# Mutating a minibinder against a bacterial PilZ domain

The target is a bacterial PilZ domain-containing protein.

Target sequence: MSNDNRRFTRIRFGVQAELTVNGEVYHVDQIINLSIGGCLLSLNEEFKTGSQCQVKIMMDPTNSELNIVIEGEIVRCEQRTVAVKFTAIDPDSLFHLRRVVLYNAPDTKLVEDEIQRHPGLV

Starting binder: RKRFRFFFRFRGDDDGDAGLVKEFKAYFKSRFFPRYFKYFPHSPKNRYFYEKFEKRLDRLEENGNVNQKELWRLFMMFLEQMEEAYIEYLEELQ

Modelled complex:
Amino acid sequence: MSNDNRRFTRIRFGVQAELTVNGEVYHVDQIINLSIGGCLLSLNEEFKTGSQCQVKIMMDPTNSELNIVIEGEIVRCEQRTVAVKFTAIDPDSLFHLRRVVLYNAPDTKLVEDEIQRHPGLV
Amino acid sequence: RKRFRFFFRFRGDDDGDAGLVKEFKAYFKSRFFPRYFKYFPHSPKNRYFYEKFEKRLDRLEENGNVNQKELWRLFMMFLEQMEEAYIEYLEELQ
Repeated sequence: MSNDNRRFTRIRFGVQAELTVNGEVYHVDQIINLSIGGCLLSLNEEFKTGSQCQVKIMMDPTNSELNIVIEGEIVRCEQRTVAVKFTAIDPDSLFHLRRVVLYNAPDTKLVEDEIQRHPGLV
Repeated sequence: RKRFRFFFRFRGDDDGDAGLVKEFKAYFKSRFFPRYFKYFPHSPKNRYFYEKFEKRLDRLEENGNVNQKELWRLFMMFLEQMEEAYIEYLEELQ
């Protein structure tokens, strides 16, 4: 409940993310929380709940082979925060996502709680 | 860009499909494993986990009603086992 996302959910300098909705690419200000099943993104945009999207996490801007690409659905969008539940991922991206989440694991509950309010596989 | 690929899909409880496991096995052997070979050192423990994973995939494929969640969980367990074995291998090299 009172997880301090300042300690474990912030992605450090050098990691960038993009959110693609309806073919338009948006640069994410910050990945607030990240789990295997979803993420919370800081972004000054509003999208309709249920919109299909793609999240791209660029772990190393000089090496696109390390990109994590995940398909998702927007489940909440309010006050500069976009909540995405993941709906499809390839095994390469999953390998990298799992390792990133393990390094930031303490705050995965926040993302899972948001996703549980919008049913999916998890 | 969207060439032959495999995706785990989490949209509801999609019914299993024997073709799903076959597609995953083909992707895993032809693309995933060769790309990440350096994280799976040649040791009896890693060979055991790999062989166990393959046998479980074979059993899932023989079952015509494979749930995608089941394939997902099996793959996640495999990744955890191989990562633990890789860390142990690195420690032995020191």

All structures and binding outcomes here are computer predictions, not measurements.

## The binder's helices and the target's P91–R98 stretch

Swapped into the starting design, A26->R, K52->R and Q68->H boosted predicted binding, so this mutant became the parent for further mutations. None of these positions touched the target steadily before or after, so the gain has no direct explanation. The pose shifted, with binder Y36 gaining a hydrogen bond to target D92 and binder E83 losing its salt bridge to target R99.

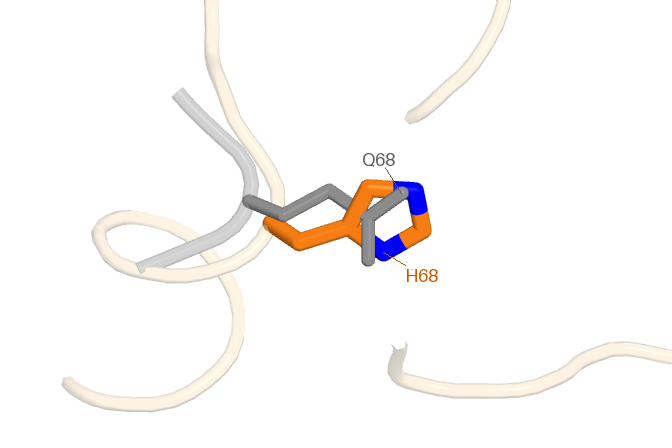
Q68->H, with the old binder laid onto the new pose; close-ups show old side chains in gray, new ones in orange and target residues in blue, though none is near enough here. Each close-up shows one of several predicted models, with close polar atoms joined by dashes; the text follows the consensus of the predictions, so the two can differ.

Next came D17->T, M76->L and L90->E: probably far looser than the parent, which was kept. The mutant had no reliable placement on the target. Only binder M76 had made contact, against target L94, but leucine is similarly hydrophobic, so that contact hardly explains the drop.

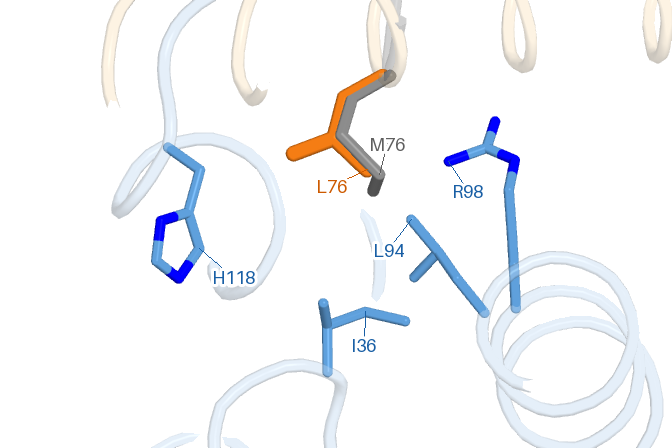
M76->L on the parent's pose, near target I36, L94, R98 and H118.

The mutant with F8->K, F32->L and L60->Y performed far worse than the parent in the predictions. Its position became uncertain. Binder F8 had rested against target I89, P91 and L94, and binder F32 against P91, D92 and F95. Removing both rings and adding a charge probably spoiled the fit to this largely hydrophobic patch.

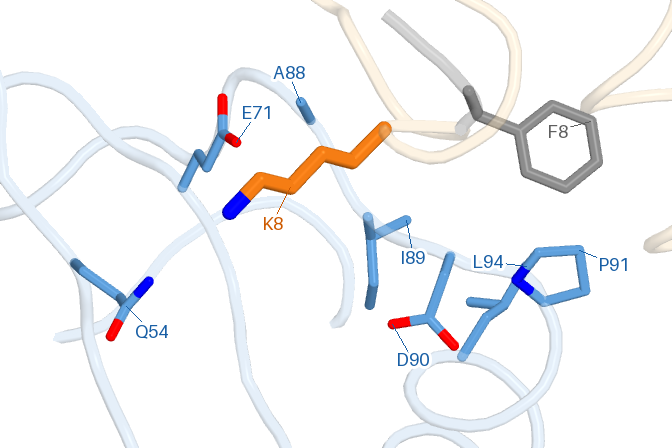
F8->K on the parent's pose, near target I89, P91 and L94.

Once Y27->R and R52->N were introduced, the design became a far weaker predicted binder. No convincing complex emerged. Binder Y27 had lain against target P91 while hydrogen-bonding to D92. Arginine could pair with an aspartate, but lacks a ring to cover the proline. Position 52 had no steady contact.

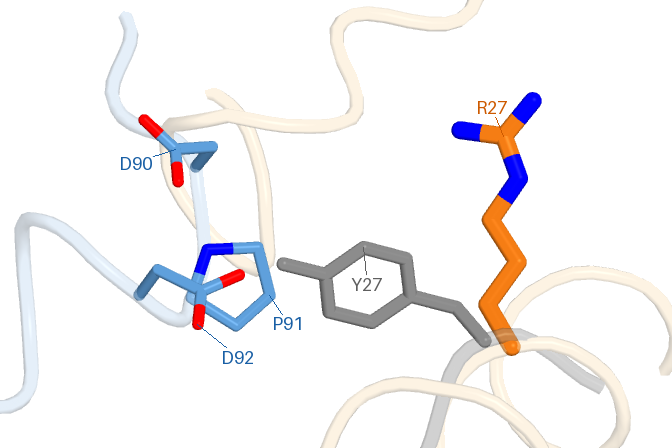
Y27->R on the parent's pose, near target D90, P91 and D92.

One would expect the mutant carrying Y27->F and E83->A to bind far more weakly than the parent. It could not be placed with confidence. Phenylalanine lacks the hydroxyl that presumably reached target D92, and alanine cannot keep the salt bridge to target R98. Either loss could have mattered.

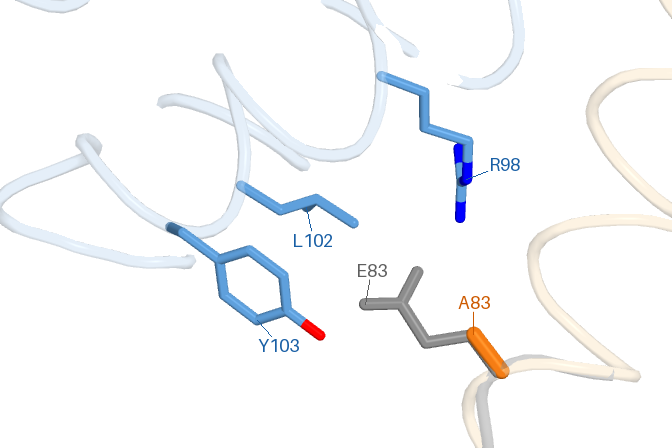
E83->A on the parent's pose, near target R98, L102 and Y103.

With R35->T and E80->W applied, binding was presumably reduced. Binder R35 had formed salt bridges with target E65 and D92 and a hydrogen bond to E65's backbone; the short, neutral threonine kept none. Where binder E80 had only grazed target R98, tryptophan reached L102 and E112. The pose shifted and binder F32 left target P91 and D92, so the new contacts apparently did not cover the losses.

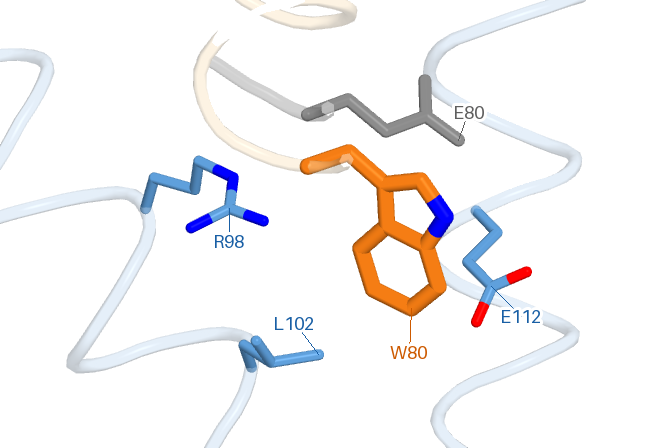
E80->W, near target R98, L102 and E112.

Swapping in F6->N, R52->L and L79->R severely impaired predicted binding. The binding mode was unresolved. Binder F6 had covered target P91, and binder L79 had leaned on F95 and R98. Both hydrophobic side chains became polar, and the new arginine may have been repelled by target R98.

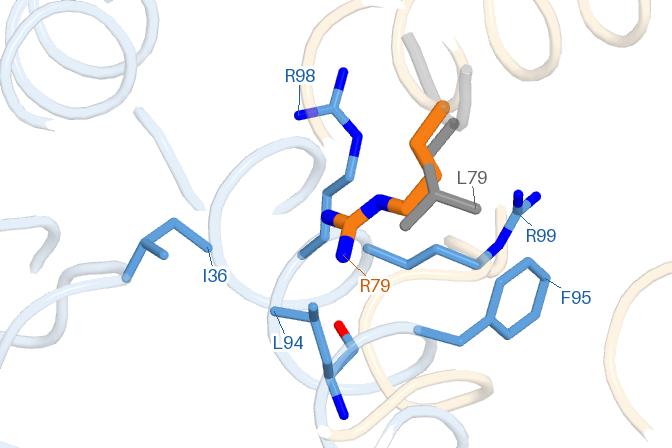
L79->R on the parent's pose, near target F95, R98 and R99.

Then came F6->L and L74->E: probably much looser than the parent. Again there was no dependable pose. Leucine may cover target P91 less well than a ring does. Binder L74 made no steady target contact, though a charge there could have unsettled the binder's own fold.

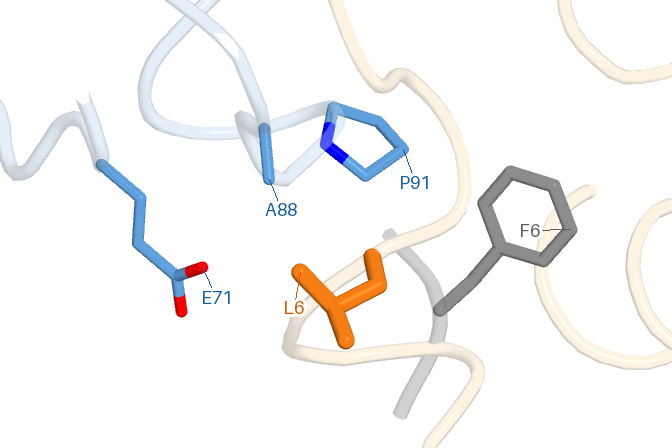
F6->L on the parent's pose, near target E71, A88 and P91.

The R35->H and E83->R mutant fared far worse than the parent in the modelling. It found no well-defined position. Histidine is shorter than arginine and mostly neutral, a poor substitute beside target E65 and D92, while the charge reversal at binder position 83 would oppose target R98.

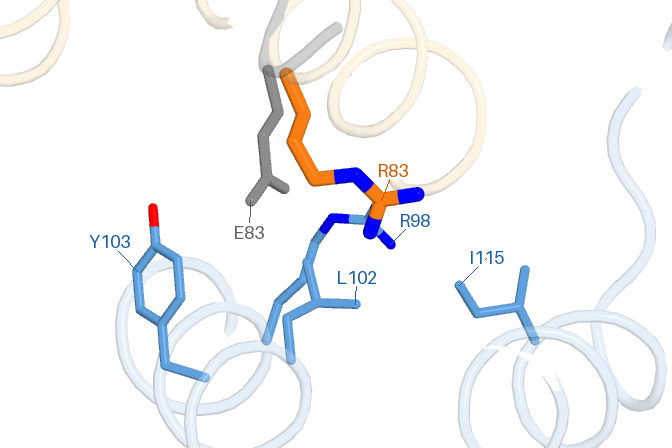
E83->R on the parent's pose, near target R98, L102, Y103 and I115.

## The binder's N-terminal loop and the target's F86–A88 strand

Once F10->I and P41->E were introduced, the design became a tighter predicted binder and the new parent. Binder F10 had touched only target T87. Isoleucine kept the backbone hydrogen bond there and also met F86, A88 and I89, while position 41 stayed out of contact. In the shifted pose, binder R11 reached target K85 and hydrogen-bonded to the backbones of G37 and F86. The smaller side chain may have let the loop settle against the strand.

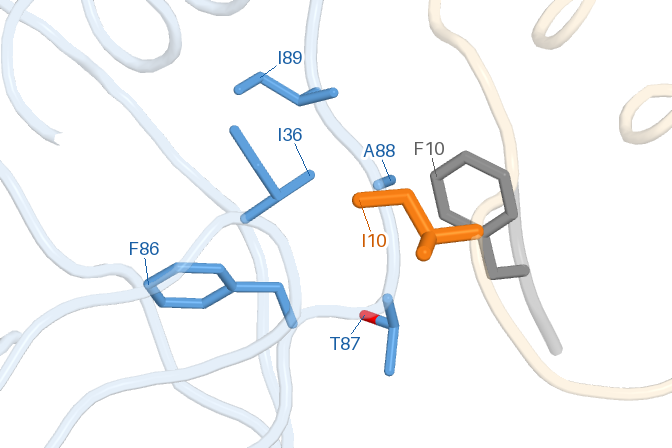
F10->I, near target F86, T87, A88 and I89.

With F8->R, Y36->F and E83->D, one would expect far weaker binding than the parent's. Binder residue 8 left target P91 and L94, and its backbone hydrogen bond moved from I89 to T87, which binder I10 no longer bonded. The loop seemed to have slipped out of register. Binder F36 lacked the tyrosine's hydrogen bonds to target D92 and H96, and binder D83 kept salt bridges to R98 and R99 but lost a hydrogen bond to Y103.

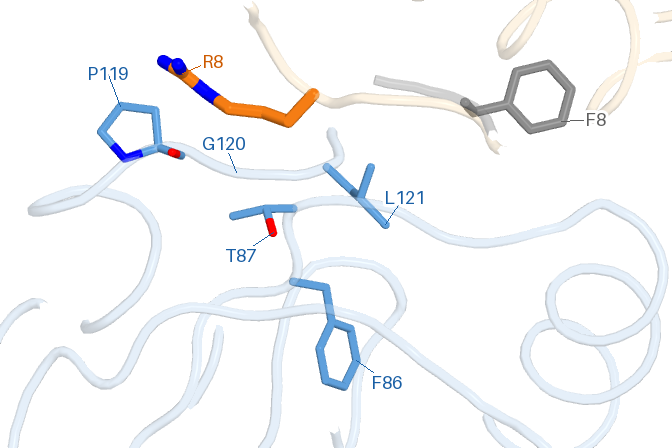
F8->R, with the old binder laid onto the new pose, near target F86, T87 and L121.

With Y27->F and E83->K applied, binding was presumably much reduced. No trustworthy pose remained. In this parent, binder Y27 touched target P91 without a steady hydrogen bond, which points suspicion toward the lysine, placed where glutamate had paired with target R98 and R99.

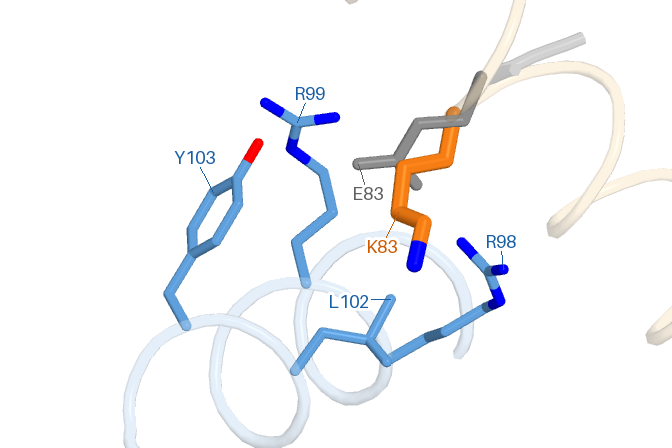
E83->K on the parent's pose, near target R98, R99, L102 and Y103.

Swapped into the parent, R11->D, Y36->I and F40->A impaired predicted binding. Binder D11 formed a salt bridge with target K85 but gave up the arginine's hydrogen bonds to the target backbone. Binder I36 retained only target F95, losing D92 and H96, perhaps for want of tyrosine's reach and hydroxyl. Position 40 stayed out of contact.

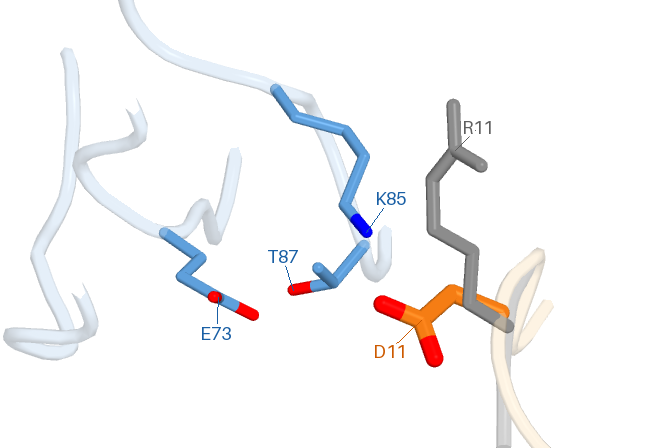
R11->D, with the old binder laid onto the new pose, near target E73, K85 and T87.

Next were F8->L, R11->K and Y36->F: probably looser than the parent. Binder L8 held target I89's backbone and P91 but missed L94. Binder K11 traded its predecessor's contacts for a backbone hydrogen bond to target T87, and binder F36 stayed against D92, F95 and H96 without hydrogen-bonding. Each conservative swap gave something up.

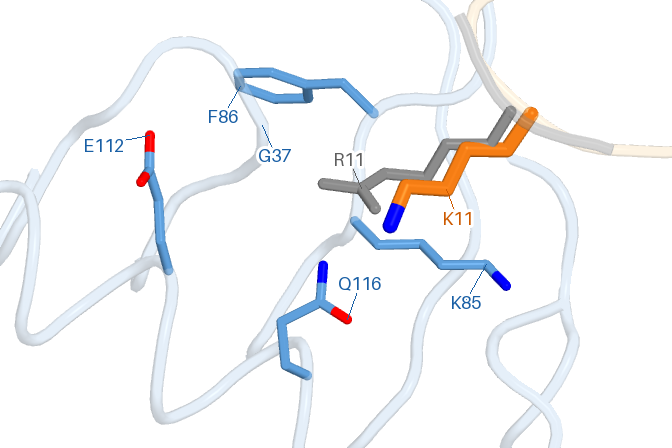
R11->K, near target G37, K85 and F86.

The F7->M, F8->M and R11->H mutant performed worse than the parent in the predictions. Binder M7 added contacts with target E71 and A88, while binder H11 kept K85 and F86 but lost G37. Like leucine, methionine at position 8 missed target L94, suggesting that the phenyl ring is what spans P91 and L94.

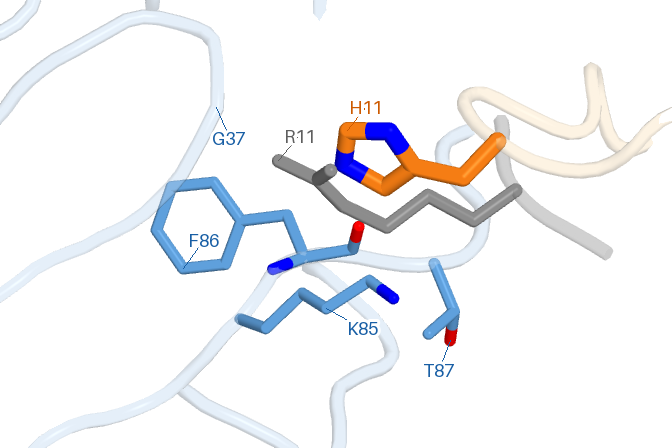
R11->H, with the old binder laid onto the new pose, near target G37, K85, F86 and T87.

Once F7->I and I10->L were introduced, the design became a tighter predicted binder and replaced the parent. Binder residue 7 moved from target I89 and D90 to A88 and I89, a nonpolar pair that suits isoleucine. Binder L10 touched only target T87, keeping the backbone hydrogen bond, and binder R11 exchanged its earlier partners for T87 and a salt bridge to E73. Broad contact at position 10 was evidently not required.

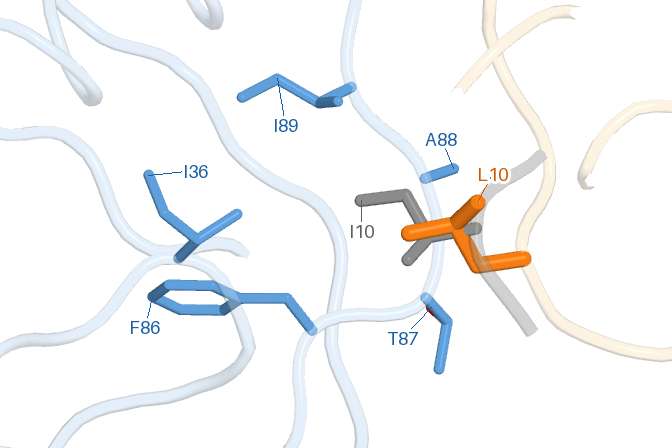
I10->L, near target F86, T87, A88 and I89.

## The binder's third helix, facing target L94 and R98

One would expect the mutant with E83->F and E91->P to bind more weakly than the parent. Binder F83 lay against target R98, R99 and L102 but could not form the salt bridge to R98, although binder E80 picked one up. The proline made no steady contact and may have distorted the binder's helix.

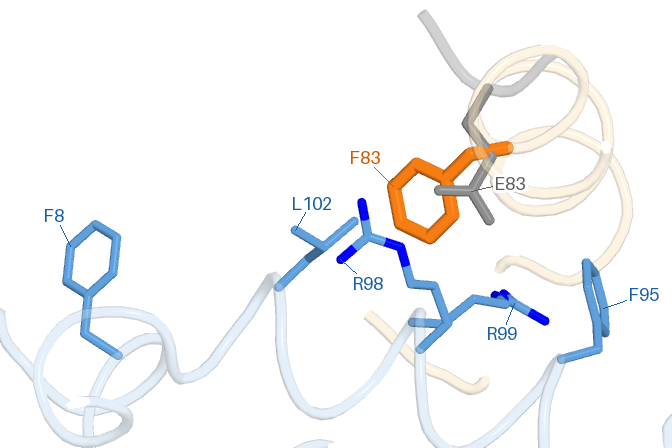
E83->F, near target F95, R98, R99 and L102.

With R5->K, W72->M and M76->L applied, binding was presumably enhanced, and the mutations were kept. Binder W72 had touched target I36, I89 and L94, and binder M76 had touched I36, L94 and R98. Their replacements met only L94, and position 5 had no steady contact, so the contacts do not explain the gain. M76->L had also appeared in a much poorer mutant, where its companions or the different parent may have been responsible.

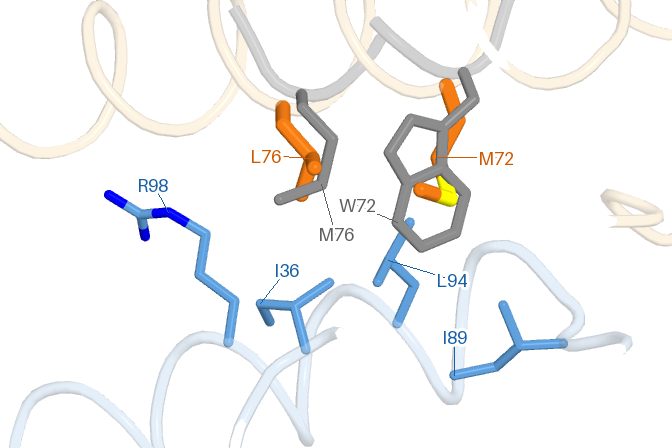
W72->M and M76->L, near target I36, I89, L94 and R98.

## What this target wants

That last mutant was the best overall, predicted to bind far better than the start and with a confidently modelled interface.

Final binder: RKRFKFIFRLRGDDDGDAGLVKEFKRYFKSRFFPRYFKYFEHSPKNRYFYERFEKRLDRLEENGNVNHKELMRLFLMFLEQMEEAYIEYLEELQ

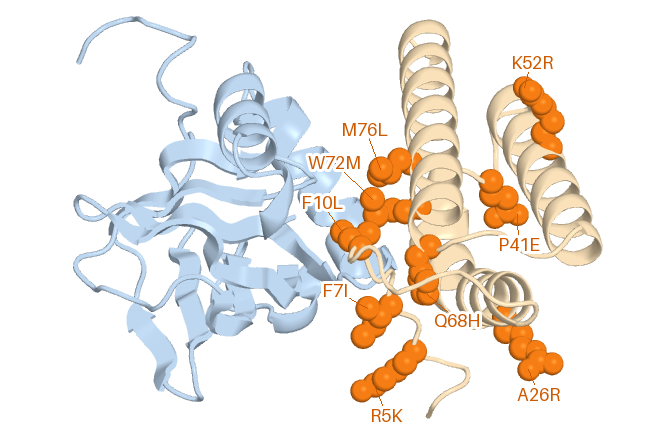
The final complex, with the target in pale blue, the binder in pale orange and side chains that differ from the start as orange spheres.

Every mutant combined several changes, so individual preferences remain inferences. The predictions favor a hydrophobic center, with binder F6, F8, Y27, F32 and F75 around target P91, and M72, L76 and L79 along target L94 and F95. They also favor a loop whose backbone at positions 8 and 10 hydrogen-bonds to target I89 and T87, with aliphatic side chains at 7 and 10.

Around that center, they favor complementary polar groups: binder R31, R35 and the Y27 hydroxyl toward target D92, R35 also toward E65, Y36 toward H96, and E83 toward R98 and Y103.

The predictions argue against charges at binder positions 8 and 79, positive residues facing target R98, and loss of the rings at 6 and 8 or the hydroxyls at 27 and 36. Every mutant that replaced binder F8 or E83 fared worse, even when the new side chain touched more of the target.